The target was a GIY-YIG domain-containing protein from Pseudomonadota.

Target sequence: MTKPWYLYLIECTDGSIYTGITVDVAARYLSHCQGRGARYTRAHPPRQLLGYECHPDRSSASRAEYRIKQLSPPAKRKYALNLTQTFESEVAASSESGEPCQP

Starting nanobody, numbered sequentially along the chain: QVQLVESGGGLVQAGGSLRLSCAASGSGSSIYIAGWYRQAPGKQRELVAAINSRGLAVYADSVKGRFTISRGNAKNTVYLQMNSLSVEDTAVYYCAANISGFGTLTVRPENYDYWGQGTQVTVSS

Structure prediction before any mutation:
């Protein structure tokens, strides 16, 4: 039995994009904003959370993180835009939004 | 032209509760992302809570567990439920929101396009 993990992308004030994984996107994002998240985001302060996606376990999230980190900055932004549109579709669809992602 | 209108402020005894509302006016306006900020006299405006279009929320440490930001059934409304209020919560509370954009959440006040005029919350001991 595994807990869901999330891949997330943060746009920094210098235009760079930080990619990470977590079990709690809200708590982790706020930690980055407060300078307690990662060395990178202390040097490159967060501007906004671009998007996030649910994974069934840490291994799945880690594989996605590795793949996304290889993308060019324009490709990362396009990926994040798709995540935003997917979330908007889920919210518009139902009160069932917010269920844990499970295959 | 979009305007944000706060309501629900007022005087309340310590330990009490208040619910603030923020509504976007204007044809076809929907709140995409929103935040509540507060400013006590002589202090800088500070984050209270922010929420994205999916309901993901962040909270300042000083209010976590006591305050809840939420979205209304109508897409043009955001709420702040404030429980277990103390005198340190006394401030003018401001709603901030964007009705469009890229990204899902921000805590930087300069990233919000629209701001309400503020509603006073006063907590008496």

All structures and effects on binding described here were computed, not measured.

## Variant 1: Thr106Gln

In the binder's CDR3, Thr106 hydrogen-bonded to the backbone of target Arg47 and rested against Gln48. The Thr106Gln variant was predicted to be a weaker binder than its parent, the starting design. It could not be placed reliably on the target. Glutamine carries its polar group farther out than threonine does, and may have overshot the backbone partner.

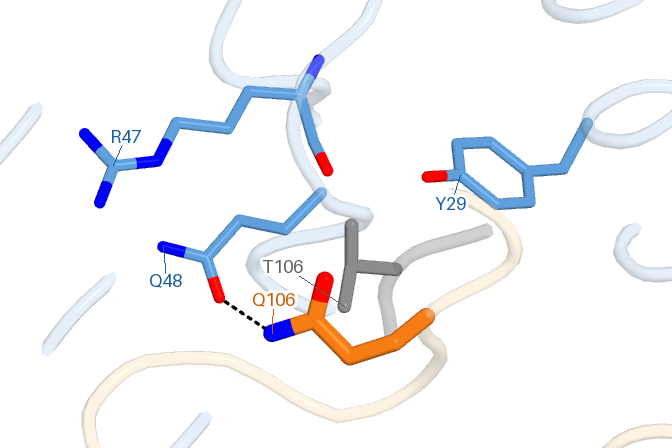
Thr106Gln, with the old side chain in gray, the new one in orange, and target Tyr29, Arg47 and Gln48 in blue. Only one of the repeated predictions is pictured each time, with dashes for its possible hydrogen bonds; the description keeps to bonds found in a majority of the models.

## Variant 2: Thr106Tyr

Thr106Tyr put an aromatic ring in place of the same threonine, beside target Arg47 and Gln48. In the model, this variant seemed to bind less strongly than the parent. Its position was also uncertain. Keeping a hydroxyl was not enough, which suggested that the site needed a short side chain.

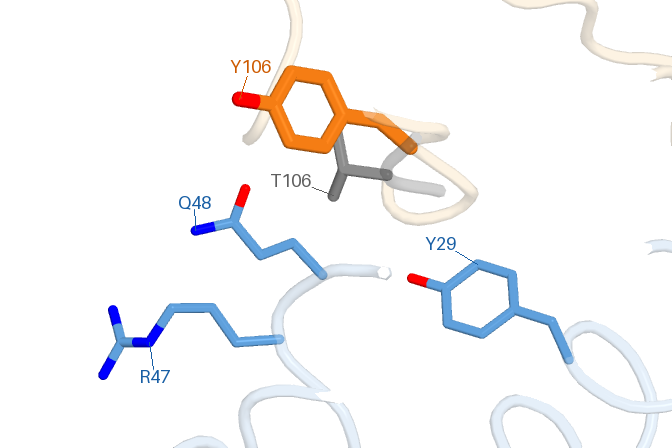
Thr106Tyr beside target Tyr29, Arg47 and Gln48.

## Variant 3: Arg54Ile/Asn111Tyr

Arg54 in CDR2 lay against target Phe87 and formed a salt bridge with Glu90, while Asn111 in CDR3 hydrogen-bonded to the backbone of target Arg47. Together, Arg54Ile/Asn111Tyr weakened the predicted interaction. No dependable complex emerged. Losing either polar contact could have been costly, but the two effects could not be separated.

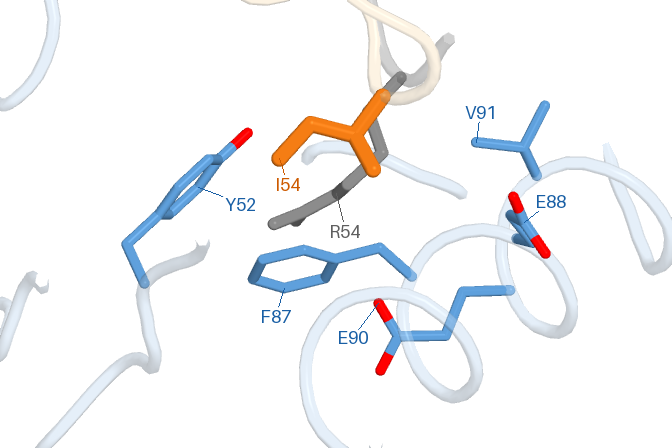
Arg54Ile, overlaid on the parent's pose, near target Tyr52, Phe87 and Glu90.

## Variant 4: Val58Ser

Val58 in CDR2 made a nonpolar contact with target Ala26. With Val58Ser, predicted binding dropped, and the starting design remained the parent. The new contacts could not be established, but a small polar serine probably covered the alanine's methyl group less well than valine had.

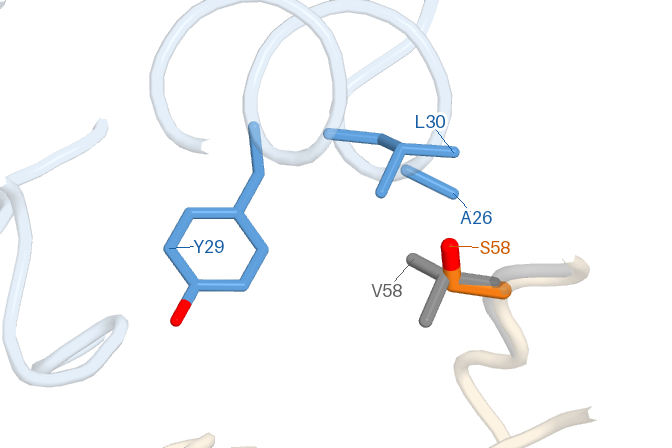
Val58Ser, set onto the parent's pose, with target Ala26, Tyr29 and Leu30.

## Variant 5: Tyr59Glu/Phe102Tyr

Tyr59 in CDR2 only grazed target Leu30, whereas Phe102 in CDR3 sat against target Leu50 and Leu81. Computationally, the binder carrying Tyr59Glu/Phe102Tyr bound more favorably than the parent, and both edits were carried forward.

Binder Glu59 remained peripheral, but Tyr102 now lay along a target helix, against Thr84, Phe87 and Glu88. This partly polar surface plausibly suited a ring bearing a hydroxyl. Elsewhere, binder Asp61 gained a salt bridge with target Arg36, and binder Arg54 lost its bridge to Glu90. This comparison alone could not assign the gain to either edit.

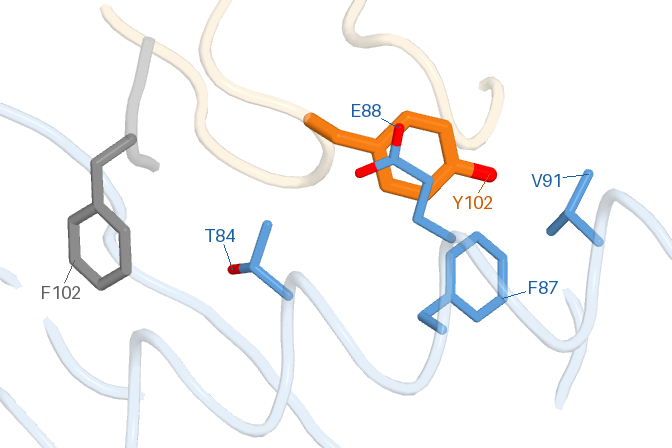
Phe102Tyr, with the old binder laid onto the new pose, near target Thr84, Phe87, Glu88 and Val91.

## Variant 6: Val58Met/Val107Phe

In the new parent, Val58 touched target Ala26 and Leu30, and Val107 in CDR3 touched Cys33 of the target. Engineered into this parent, Val58Met/Val107Phe greatly loosened modelled binding. The variant had no well-defined placement. Both replacements were larger than valine, so either may have crowded the target's helical surface.

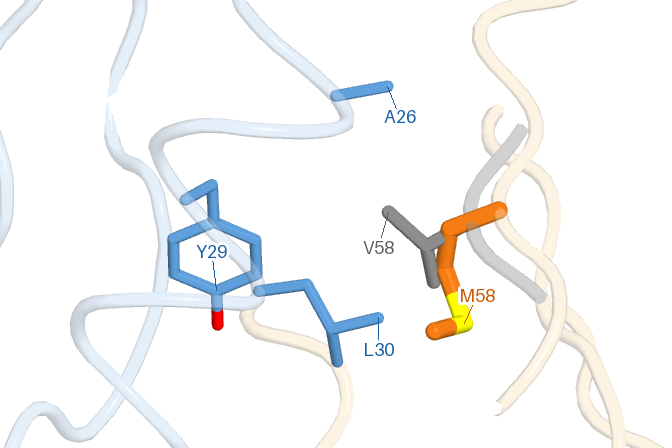
Val58Met, superimposed on the parent's pose, beside target Ala26, Tyr29 and Leu30.

## Variant 7: Val58Ile/Arg108Tyr

Val58Ile enlarged the side chain facing target Ala26 and Leu30, and Arg108Tyr replaced a CDR3 arginine that lay against target Arg47. The variant was a weaker predicted binder than the parent. Its geometry was too uncertain to show whether the extra carbon or the exchange of a flexible chain for a ring was responsible.

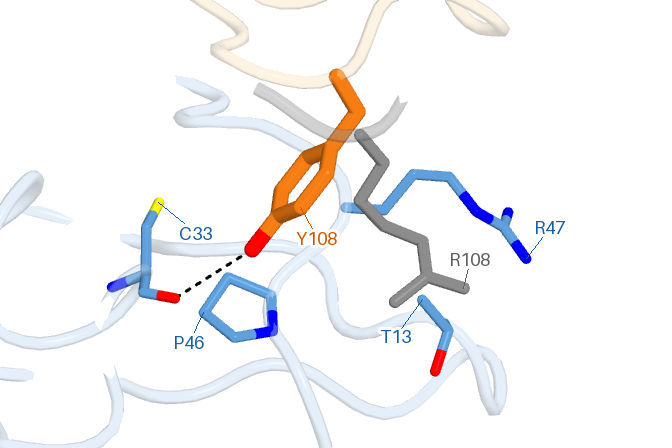
Arg108Tyr with target Thr13, Cys33, Pro46 and Arg47.

## Variant 8: Leu56Ile/Arg108Trp

Leu56 in CDR2 nestled among target Val25, Ala26 and Tyr52, while binder Arg108 contacted target Arg47. The Leu56Ile/Arg108Trp variant appeared, by prediction, to bind far less strongly than the parent. No trustworthy contacts could be read from it. Branching nearer the backbone at position 56, the bulk of an indole at 108, or both may have spoiled the fit.

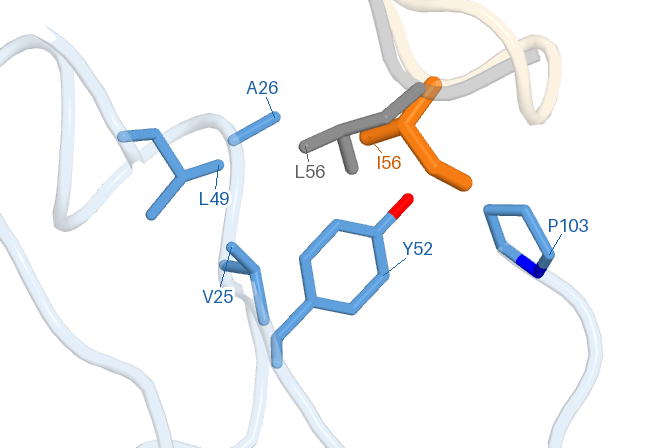
Leu56Ile, overlaid on the parent's pose, among target Val25, Ala26 and Tyr52.

## Variant 9: Tyr32Val/Tyr102Gly

Tyr32Val/Tyr102Gly removed two rings: one in CDR1 that brushed target Glu88, and one in CDR3 that covered target Thr84, Phe87 and Glu88. The pair sharply weakened the computed interaction. The binder found no convincing position. Glycine at 102 was the likelier cause, since it removed packing surface and could make the loop more flexible, but it was not tested alone.

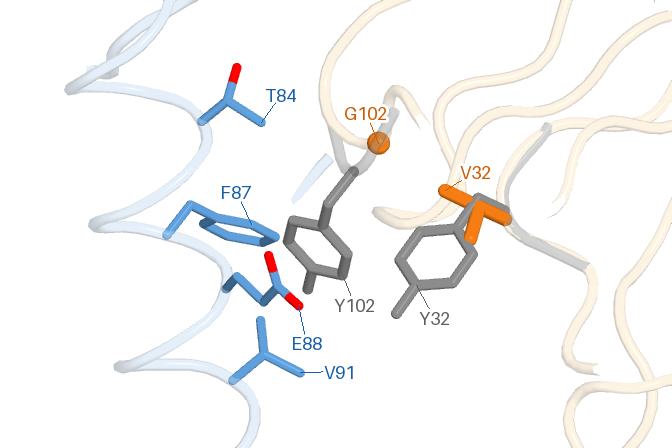
Tyr32Val/Tyr102Gly, set onto the parent's pose, near target Thr84, Phe87, Glu88 and Val91.

## Variant 10: Leu105Tyr

Leu105 in CDR3 packed against target Tyr29 and Leu49, and its backbone hydrogen-bonded to that tyrosine and to the main chain of Leu49. Given Leu105Tyr, predicted binding fell steeply, so the parent stayed unchanged. The arrangement of the complex was unresolved. A long, rigid ring probably did not fit where leucine had, and may have pushed the backbone away from its partners.

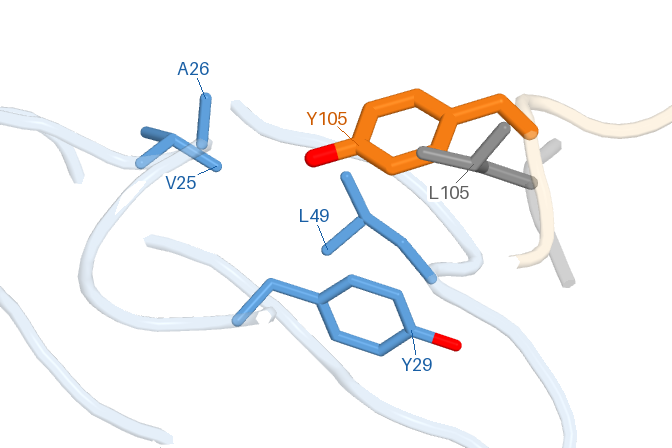
Leu105Tyr with target Val25, Ala26, Tyr29 and Leu49.

## Variant 11: Tyr32Lys

Tyr32Lys replaced the CDR1 tyrosine that made glancing contact with target Glu88. In the calculation, the variant bound far more favorably than the parent and took its place. Lys32 made no persistent contact with the target, so direct contacts did not explain the gain. Longer-range attraction to the acidic Glu88 was one possibility.

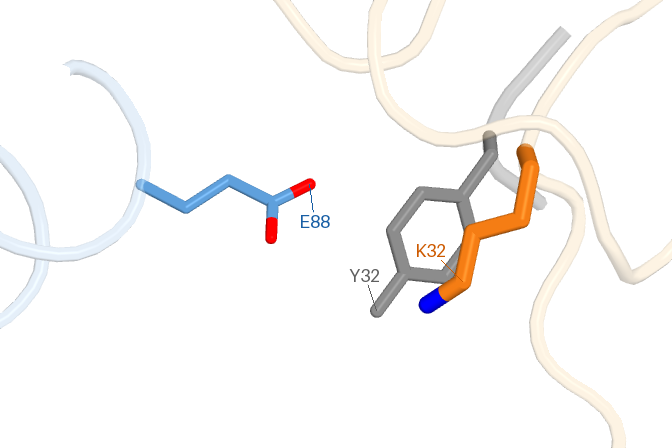
Tyr32Lys and target Glu88.

## Variant 12: Glu59Tyr

Glu59Tyr restored the starting residue at a position that scarcely reached target Leu30. Introduced into the parent, it roughly preserved predicted binding, and the parent kept Glu59. The tyrosine was just as peripheral, and the salt bridge from binder Asp61 to target Arg36 disappeared at no evident cost. This suggested that Phe102Tyr had supplied most of the gain in variant 5, although the background now included Lys32.

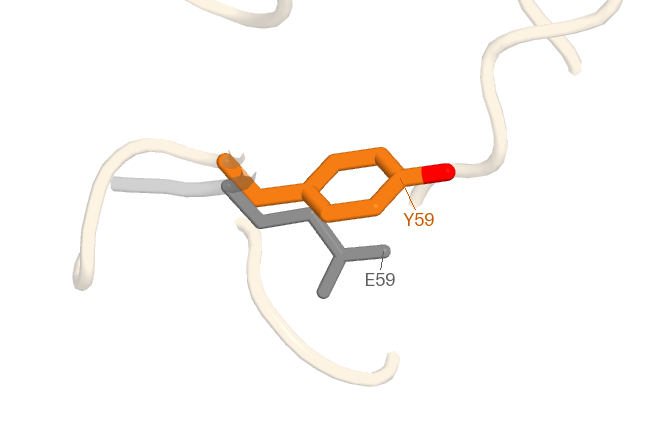
Glu59Tyr, with no target residue close enough to be drawn.

## Variant 13: Leu56Val/Tyr102Asn

Binder Leu56 contacted target Val25, Ala26 and Tyr52. In this parent, Tyr102 leaned on target Glu88 and hydrogen-bonded through its backbone to target Thr84. Leu56Val/Tyr102Asn gave a much weaker predicted binder. It could not be positioned with confidence. Both edits shortened side chains, so lost packing at either site was a reasonable explanation.

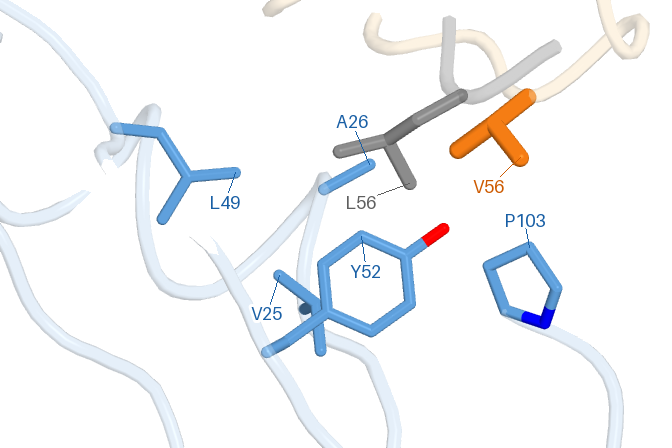
Leu56Val near target Val25, Ala26 and Tyr52.

## Variant 14: Leu105His/Thr106Leu

Binder Leu105 engaged target Tyr29 and Leu49, and its neighbor Thr106 hydrogen-bonded to the backbone of target Arg47. The modelled Leu105His/Thr106Leu variant seemed to bind far less strongly than the parent. No reliable structure was obtained. A polar ring at a nonpolar site and the loss of threonine's hydroxyl were both plausible liabilities, consistent with the single edits at these positions.

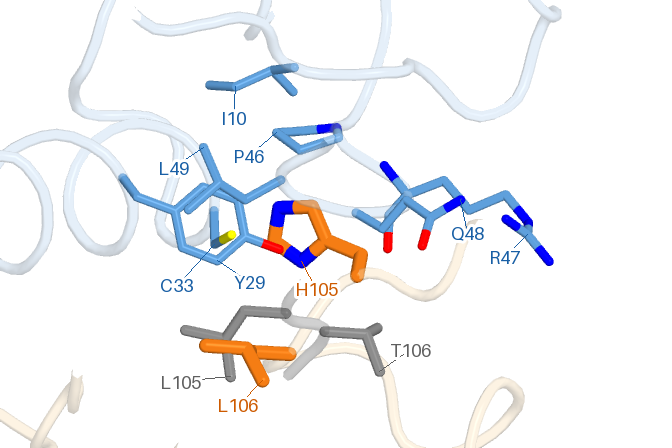
Leu105His/Thr106Leu, superimposed on the parent's pose, with target Tyr29, Arg47, Gln48 and Leu49.

## Variant 15: Arg54Tyr/Thr104Tyr

Binder Arg54 now touched target Tyr52 and Phe87 and hydrogen-bonded to the backbone of Tyr52. Thr104 in CDR3 rested on target Leu50. Arg54Tyr/Thr104Tyr strengthened the predicted interaction, and the variant became the parent.

Tyr54 spread across target Tyr52, Thr84, Phe87 and Glu88, while Tyr104 reached target Gln48, Leu50 and Thr84. Each ring thus spanned strand and helix, and probably filled the space between them better, though neither edit was isolated. Target Glu88 gained a salt bridge with binder Lys32, plus a hydrogen bond and packing with binder Ser53, but lost contact with binder Tyr102. Binder Leu56 no longer touched target Val25 or Ala26.

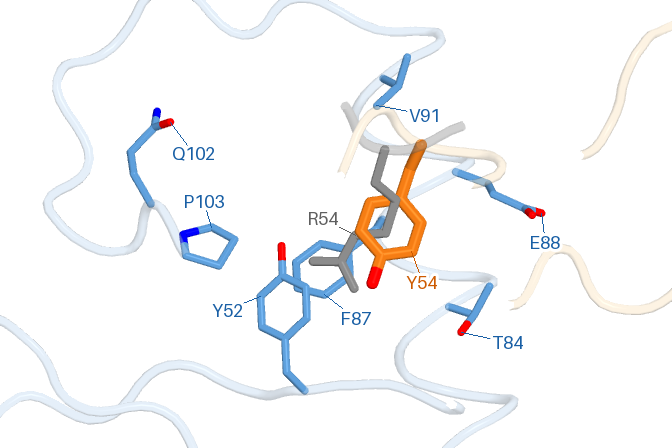
Arg54Tyr among target Tyr52, Thr84, Phe87 and Glu88.

## Variant 16: Glu59Arg

Glu59Arg reversed the charge of a residue that only skimmed target Leu30. Predicted binding dropped sharply, and the edit was not retained. Arg59 hardly touched the target either. Binder Tyr54 lost its packing against target Tyr52 and Thr84, as did binder Ser53 against target Glu88, while binder Leu56 regained target Ala26. Because glutamate and tyrosine were both tolerated, the positive charge may have been at fault, perhaps through repulsion from target Arg36, but no direct contact showed this.

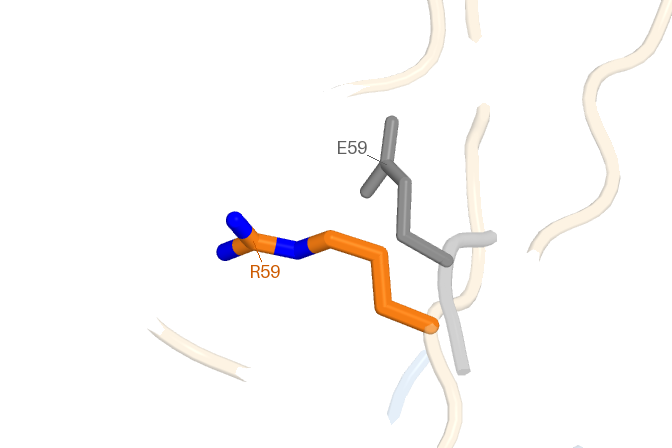
Glu59Arg, with no target residue near enough to appear.

## The final design and the target's preferences

The best design was variant 15, which carried Tyr32Lys/Arg54Tyr/Tyr59Glu/Phe102Tyr/Thr104Tyr and was predicted to bind far better than the starting nanobody, with a confidently modelled interface.

Final sequence: QVQLVESGGGLVQAGGSLRLSCAASGSGSSIKIAGWYRQAPGKQRELVAAINSYGLAVEADSVKGRFTISRGNAKNTVYLQMNSLSVEDTAVYYCAANISGYGYLTVRPENYDYWGQGTQVTVSS

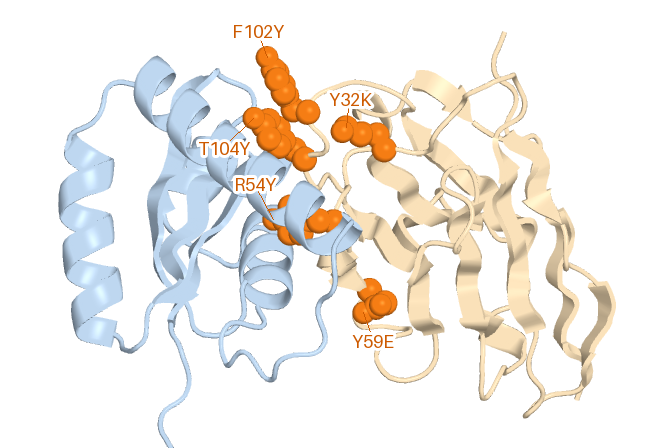
The final complex, with the target in pale blue, the binder in pale orange and side chains that differ from the start as orange spheres.

The predictions favored a CDR3 fitted closely to the target strand from Arg47 to Leu50, with leucine at binder position 105 and a short, hydrogen-bonding threonine at 106. They also favored tyrosines at 54 and 104, taken together, to span strand and helix, and another at 102, which finally rested on target Leu81. Lysine was preferred at 32, where it ultimately joined binder Ser53 in engaging target Glu88.

Valine suited position 58, opposite target Ala26, better than serine did. Binder Leu56 and Val107 supplied further aliphatic packing, and Arg108 and Asn111 engaged target Arg47, although these four were changed only in paired edits. The predictions argued against longer or bulkier side chains at 105 and 106, a positive charge at 59 and, less certainly, removal of the ring at 102.